# Side-chain changes in a minibinder against a putative molybdopterin-dependent oxidoreductase

The target is a putative molybdopterin-dependent oxidoreductase, or possibly one domain of it.

Target sequence: MTSLLVLSLCFGLAPTTASASAPAAAKVESLPFDPSAWKDLAQVELRVTESGKPVTYTGVPLAIVLKGQLEGKPAMAALRSLSDQVILVTAADGYRTAVSAAAVGMDPKGERYLLALKREGQPLGDQQGPVRLIVTGDPMHVRWVRMVSSLALVKIDLGN

Starting binder sequence: DAEERARRALQEFAQDFFAFMFRLQRAFEKQSKNMDPEERAEYMQLLALIFLSMLFEFEYAAKNPDDFLAFFADDDDH

Here is the predicted structure of the unmutated complex.
Amino acid sequence: MTSLLVLSLCFGLAPTTASASAPAAAKVESLPFDPSAWKDLAQVELRVTESGKPVTYTGVPLAIVLKGQLEGKPAMAALRSLSDQVILVTAADGYRTAVSAAAVGMDPKGERYLLALKREGQPLGDQQGPVRLIVTGDPMHVRWVRMVSSLALVKIDLGN
Amino acid sequence: DAEERARRALQEFAQDFFAFMFRLQRAFEKQSKNMDPEERAEYMQLLALIFLSMLFEFEYAAKNPDDFLAFFADDDDH
């Protein structure tokens, strides 16, 4: 059932590169993006499989960028307010993907969504860094955005 | 109990997911009529990314029900 609706929405997709804007029907809020400040926070190590081999990424939970949306609110109310929103993750070259904002908010330890600053103990190289998003449970690594340059919270205005 | 609350939360998430998908398709139909081709392509791409992000979470919850249940079990003010 739902697979037919997914295919219908994906039909006619433009290429996923080079788009930097959201249409007028979307509400967009920039999220904090300060990798130099993140280096001073408690670092999380996340061990994943990459090209069939174990690799350790080090960084901070993506959840830290939602502090403004979660702070000072009952946890369930804050998470429900995020249930129809996504974090749009944009790379320096315009590549982008989206992850559920509520799911990120439920991952405060960075076990599912990590803003990685290091790979195997070393700062990320020029072709991946300074920040890479690491997402567990994503075997094709479609969401493992390299050279992350911005994060935004996006909600589609459904008009109803 | 905690398991009953978690099961109810999952059911509500699934219902919200279907309702959201339906509304998203209708919003696209209504709003895209007023867009030039470039705007419509960007809107469609954004909707597809949103939809795929939610399918990713639905699949994760189906494969890891204990993670979902544990999170909601801690929600009652502890």

All structures and binding outcomes described here were computed, not measured.

## 1. R23K + F51Y + E57L

This mutant's predicted binding was far weaker than that of the starting design. In the original binder, Arg23 of helix 1 lay against target Leu158, and Phe51 of helix 2 touched target Val6. Binder Glu57, also in helix 2, formed a salt bridge with target Arg112, hydrogen-bonded to Tyr113 and rested against Ser100 and Ala103. Leucine can make neither polar bond, which may have mattered, but the mutant could not be placed reliably and the changes could not be separated.

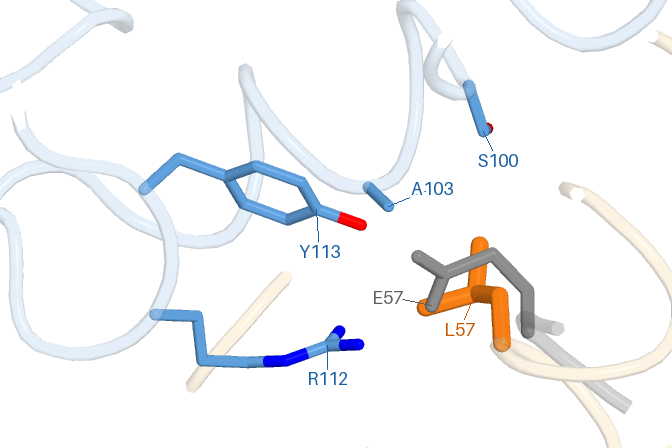
E57L near target Ser100, Ala103, Arg112 and Tyr113, with the mutant laid onto the earlier pose (old side chain gray, new one orange, target residues blue). These views use one predicted model apiece and draw its polar contacts as dashes; the discussion ignores those that don't recur across predictions.

## 2. E57Q + F71L + D75S

These changes also made predicted binding much weaker. No trustworthy binding mode emerged. Glutamine keeps the length of binder Glu57 but lacks the charge that paired with target Arg112. The other changes shrank binder Phe71, which had reached from helix 3 to target Leu79 and Met106, and the loop residue Asp75, which had touched target Met76. Lost charge, lost surface or both could have been responsible.

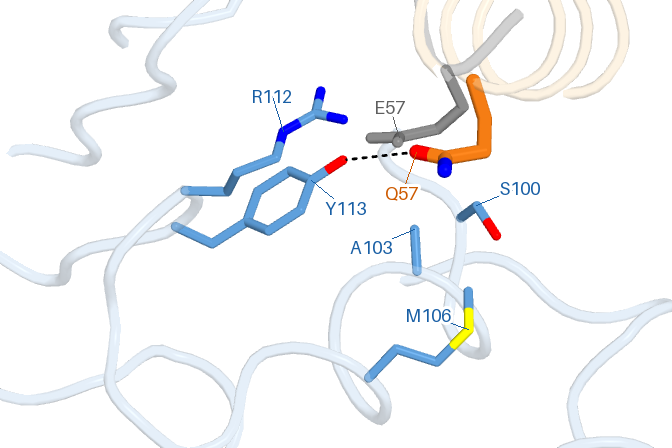
E57Q with target Ser100, Ala103, Met106, Arg112 and Tyr113.

## 3. E42N + E57G

Predicted binding was again far weaker. Binder Glu42, in helix 2, had only grazed target Ser19, Ser21 and Arg96, so the change at 57 was the likelier cause. Glycine offers no side chain to target Arg112 or Tyr113 and tends to destabilize helices. The mutant's position was too uncertain to check this reading.

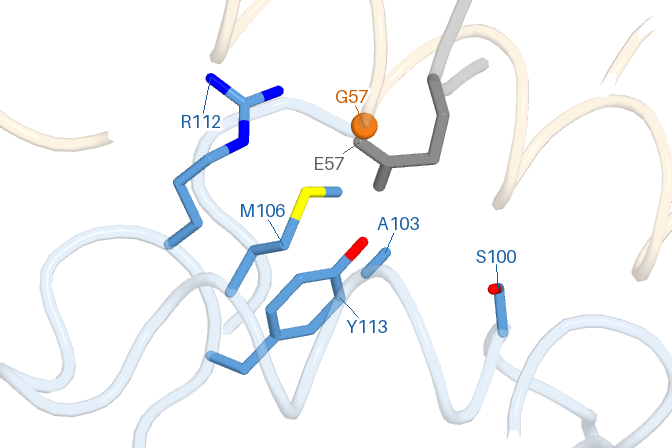
E57G with target Ser100, Ala103, Met106, Arg112 and Tyr113.

## 4. E57D

On its own, E57D gave much weaker predicted binding. Aspartate keeps the negative charge but is one methylene shorter, and the model found no dependable placement for the mutant. Charge alone was therefore insufficient in this background, perhaps because the shorter side chain needed a different seating of the binder to reach target Arg112 and Tyr113. The starting sequence remained the best design so far.

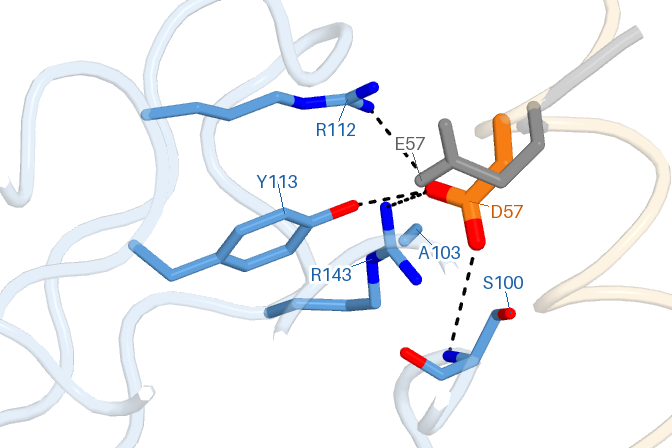
E57D with target Ser100, Ala103, Arg112, Tyr113 and Arg143.

## 5. F56L

F56L left predicted binding essentially unchanged. Binder Phe56, in helix 2, had lain against target Val135, Gly137, Asp138 and Arg143. Leucine kept the Arg143 contact and met Pro139 in place of the others, while binder Leu24 picked up target Leu158. This loop surface apparently accepted either an aromatic or an aliphatic partner. The change was not kept at this stage.

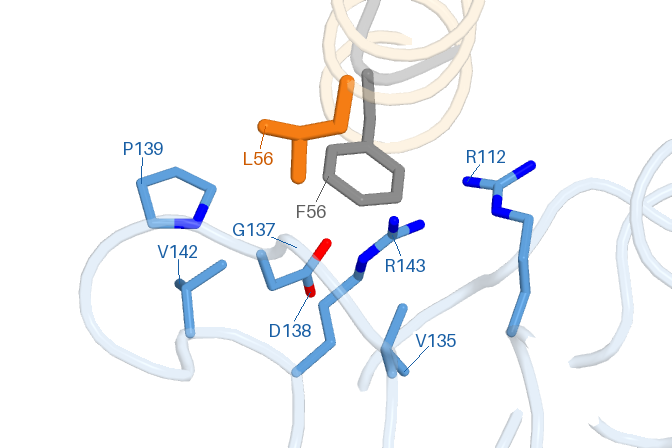
F56L beside target Val135, Gly137, Asp138, Pro139 and Arg143.

## 6. Y43L + F56L

Predicted binding was about the same as for the best design so far, and the mutant was set aside. Binder Leu56 again met target Pro139 and Arg143. In helix 2, Leu43 kept the tyrosine's contacts with target Pro23 and Ile156 but exchanged Ala25 for Leu158.

The binder shifted: its Phe20 and Arg23 left target Leu158, and its Gln31 moved a backbone hydrogen bond from target Asp157 to Leu158. Gains and losses seemed to balance, suggesting that position 43 needed nonpolar bulk more than a hydroxyl.

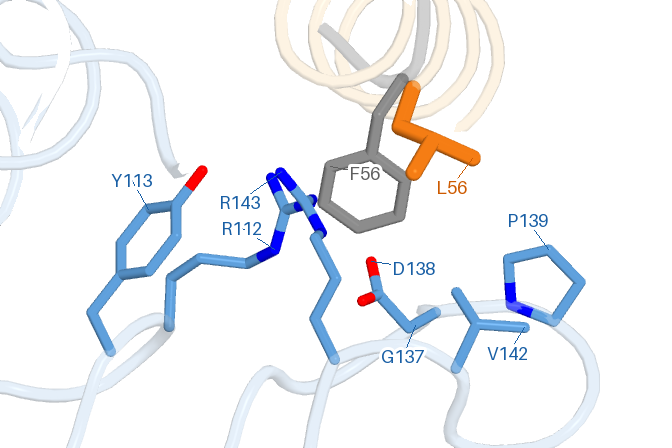
F56L with target Gly137, Asp138, Pro139, Val142 and Arg143.

## 7. M21L + Q31R

Neither stronger nor weaker binding was predicted, so the starting design stood. Binder position 21, in helix 1, made no lasting target contact with either side chain. Further along that helix, Arg31 preserved the glutamine's hydrogen bond to the backbone of target Asp157 and added close contact and a salt bridge with that residue. Exposed ion pairs often contribute little because water competes for both charges, which may have applied here.

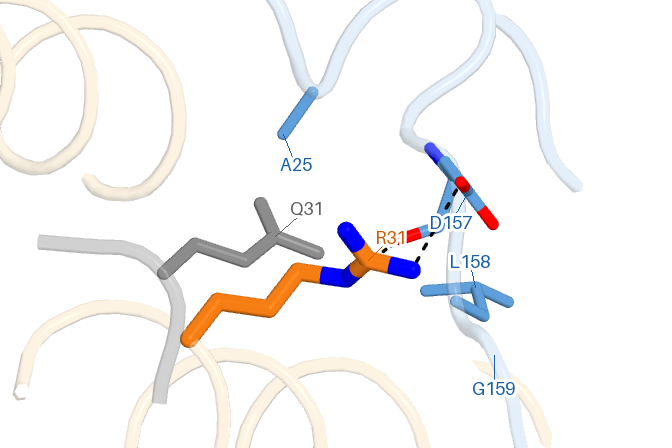
Q31R near target Ala25, Asp157, Leu158 and Gly159.

## 8. Q31L + F56L + D75L

Stronger binding was predicted for this mutant, which became the best design so far. Binder Leu31 gave up the hydrogen bond to target Asp157 and only brushed that residue and Ala25. Binder Leu56 took its familiar place against target Pro139 and Arg143, while Glu57 lost touch with target Ser100.

In the binder's terminal loop, Asp75 had touched target Met76, whereas Leu75 covered both Ala75 and Met76 on that target helix. Putting a hydrocarbon in place of a charge beside these nonpolar residues was a plausible source of the gain. F56L alone had been neutral, but neither other change was isolated. All three were carried forward.

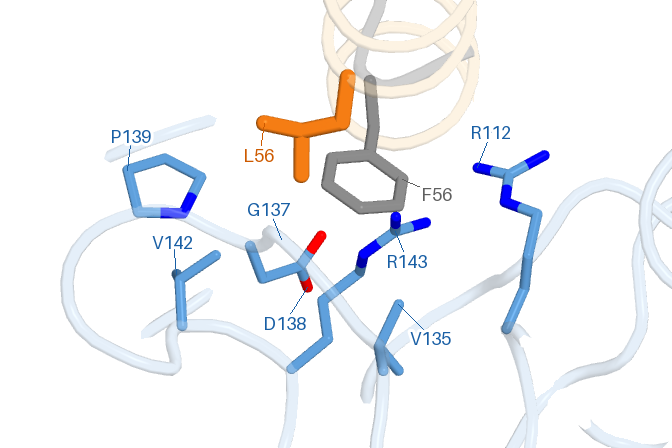
F56L among target Val135, Gly137, Asp138, Pro139 and Arg143.

## 9. F17N + E57D

This pair made predicted binding weaker than in mutant 8. Binder Phe17, in helix 1, had rested against target Ser83 and Ala102, and the small, polar asparagine held neither. Binder Leu75 also lost target Met76.

Binder Asp57 looked well accommodated this time. It retained the bonds to target Arg112 and Tyr113, adding a salt bridge with Arg143 and a hydrogen bond to the Ser100 backbone. The contacts thus pointed toward F17N as the liability, although the pairing left that unproven.

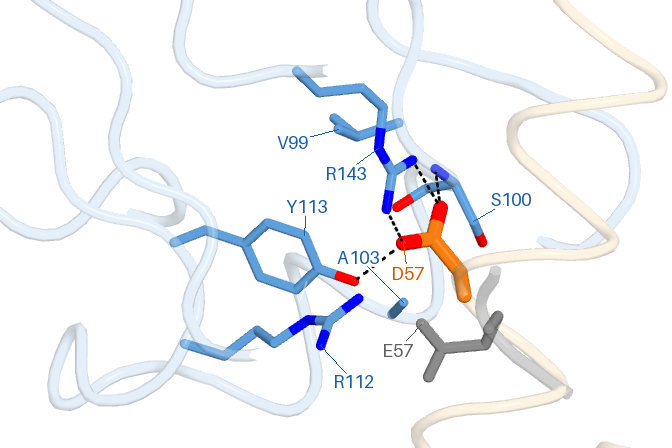
E57D with target Ser100, Ala103, Arg112, Tyr113 and Arg143.

## 10. F13L + L46E + A48G

Predicted binding became far weaker. In binder helix 1, Leu13 kept the phenylalanine's contacts with target Met76 and Arg80 but traded Leu79 for Met106. In helix 2, Leu46 had nestled against target Pro23, Val154 and Ile156; glutamate abandoned that nonpolar patch and hydrogen-bonded to Ser21. Binder Gly48 barely reached target Leu13, where alanine had made no steady contact.

Despite some new contacts elsewhere, binder Leu24 and Tyr43 lost target Ile156, and Leu49 lost target Thr97. Introducing a charge at a hydrophobic patch was a likely cost, but the smaller residue at 13 and the helix-loosening glycine could also have contributed.

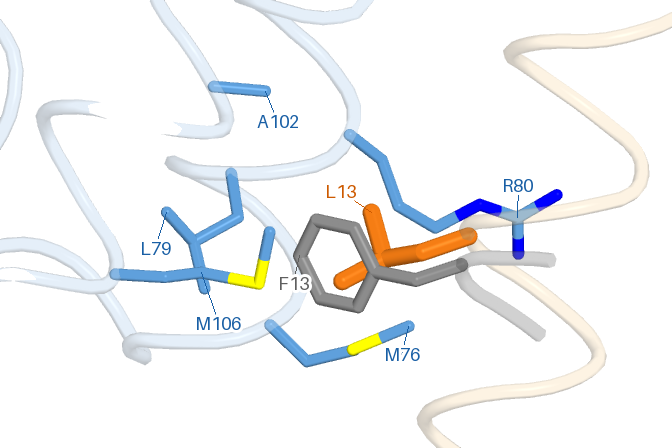
F13L with target Met76, Leu79, Arg80, Ala102 and Met106.

## 11. Y60W

Y60W led to much weaker predicted binding. Both tyrosine and tryptophan at this helix 2 position lay against target Arg112, and the only contact lost was between binder Leu24 and target Ile156. The larger ring may have fitted poorly, but the contacts did not explain so large an effect.

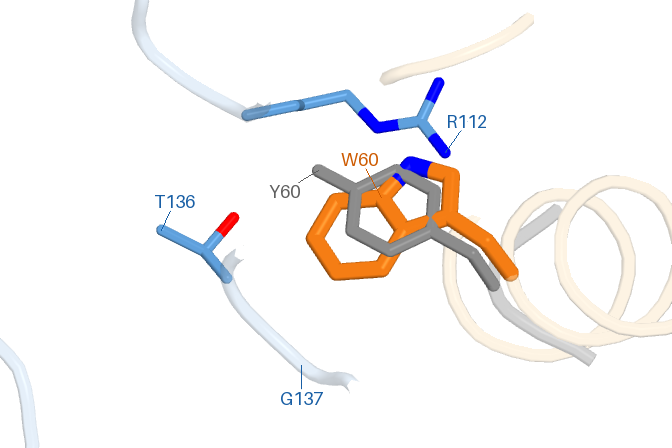
Y60W beside target Arg112, Thr136 and Gly137.

## 12. R23K

With R23K alone, predicted binding was stronger, and this became the best design so far. Binder Arg23 had simply leaned against target Leu158. Lysine kept that contact, formed a salt bridge with target Asp84, and both touched Ile156 and hydrogen-bonded to its backbone.

The binder also moved. Its Lys30 and Ser53 gained hydrogen bonds to the backbones of target Leu158 and Ser100, respectively, while Phe20 lost target Leu158, and Leu24 and Leu46 lost target Ile156. Lysine's compact charged tip probably suited this spot better than arginine's broad guanidinium. The same change had appeared in mutant 1, where its companions or the different background may have masked its value.

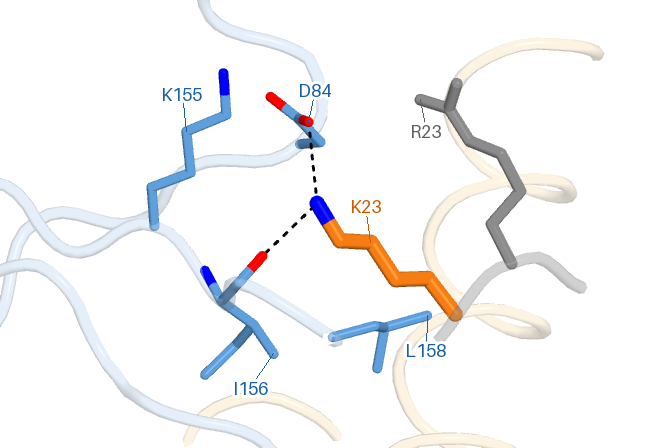
R23K with target Asp84, Lys155, Ile156 and Leu158.

## 13. F20L

Much weaker binding was predicted for F20L than for mutant 12. Leucine still touched target Asp84, as the phenylalanine had. Elsewhere in helix 1, however, binder Glu12 lost target Arg80, and binder Phe17 lost target Ser83 and Ala102. The ring may have helped seat this helix, a role that its direct contact did not reveal.

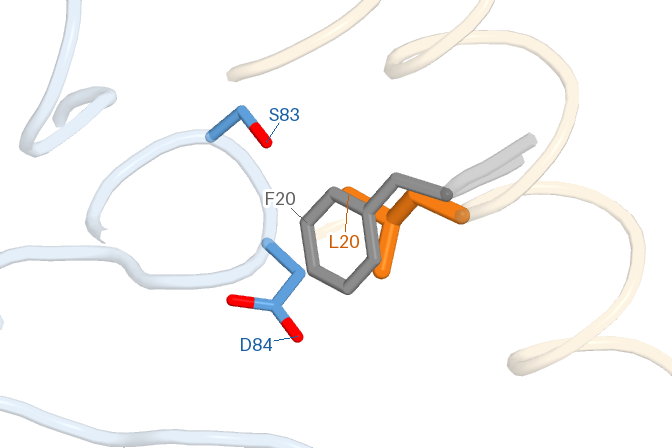
F20L near target Ser83 and Asp84, with the old binder laid onto the new pose.

## 14. Y43F + E57D

Predicted binding grew stronger, and both changes entered the best design so far. Binder Phe43, lacking the tyrosine hydroxyl, kept target Ala25 and Ile156 and added Pro23, an entirely nonpolar group of partners. Binder Asp57 gave up target Ala103 but kept the bonds to Arg112 and Tyr113, gaining a salt bridge with Arg143 and a hydrogen bond to the Ser100 backbone.

As the binder repositioned, its Asp16 hydrogen-bonded to target Ser83, its Leu31 met target Leu158, and its Ser53 exchanged the bond to target Ser100 for one from its own backbone to target Arg143. Binder Phe17 lost its target contacts. Neither change could be credited alone, and the contrast with mutants 4 and 9 suggested that the value of Asp57 depended on the surrounding sequence.

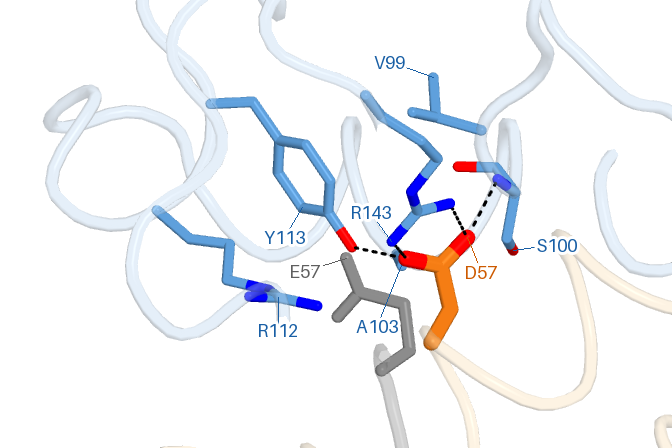
E57D with target Val99, Ser100, Arg112, Tyr113 and Arg143.

## 15. D16A + F20L + A73I

Relative to mutant 14, predicted binding was far weaker. In binder helix 1, Ala16 still touched target Ser83 but could make neither the aspartate's hydrogen bond to it nor its salt bridge with Arg80. Binder Leu20 remained against target Asp84, and position 73 in helix 3 had no steady target contact before or after.

Binder Phe13 lost target Met76, Leu79 and Arg80, which scattered new contacts apparently did not offset. Since F20L had already been costly alone, the added effect of D16A was uncertain.

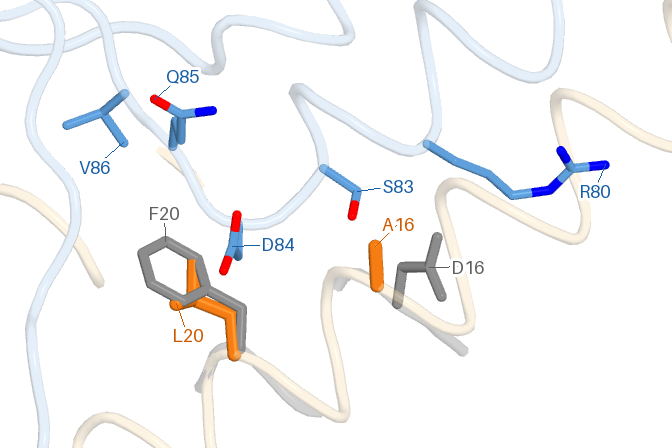
F20L and D16A near target Arg80, Ser83, Asp84, Gln85 and Val86.

## 16. F17L + N34K

This combination gave much weaker predicted binding. Neither binder Phe17 nor the loop residue Asn34 had a stable target contact in the best design so far. Leu17 merely grazed target Ser83, and Lys34 found no partner. Yet binder Glu12 lost target Arg80, and Phe13 lost target Met76 and Leu79, although binder Leu24 and Asp57 each regained a contact. Together with mutant 9, this hinted that Phe17 supported helix 1 indirectly, but N34K could not be excluded as a cause.

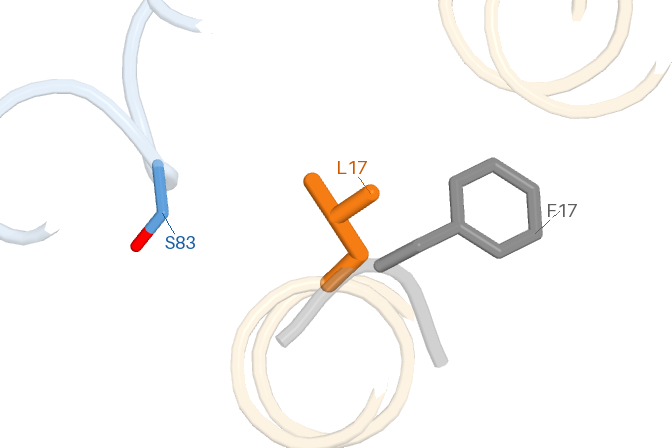
F17L beside target Ser83.

## The final design and what the target favors

Mutant 14 was the best overall, carrying R23K + Q31L + Y43F + F56L + E57D + D75L. Its predicted binding was far stronger than that of the starting design, and its interface was modelled with confidence.

Final binder sequence: DAEERARRALQEFAQDFFAFMFKLQRAFEKLSKNMDPEERAEFMQLLALIFLSMLLDFEYAAKNPDDFLAFFADLDDH

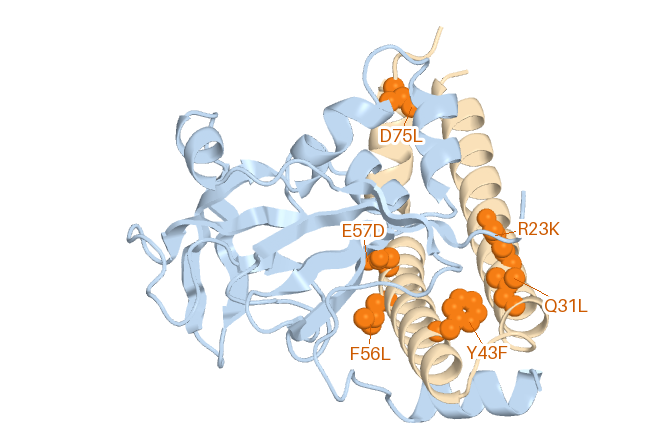
The whole final complex, with the target pale blue, the binder pale orange and side chains that differ from the start as orange spheres.

The predictions favored nonpolar cover for two target regions. Binder Phe13, Phe68, Phe71, Phe72 and Leu75 gathered on the helical surface around target Met76, Leu79 and Met106. Binder Phe43, Leu46, Leu47, Ile50 and Met54 spanned target Pro23, Val86 and Ile156. Binder positions 31 and 56 were more permissive.

They also favored well-placed charges. Binder position 57 suited an acid facing target Arg112 and Tyr113, with aspartate also reaching Arg143 in a suitable background. Binder Lys23 paired with target Asp84, and binder Glu12 and Asp16 with target Arg80.

The clearest changes to avoid were shrinking binder Phe20 and enlarging Tyr60. On the less direct evidence of combined changes, the predictions also argued against neutralizing position 57, putting a charge at 46, or replacing Phe13, Asp16 or Phe17.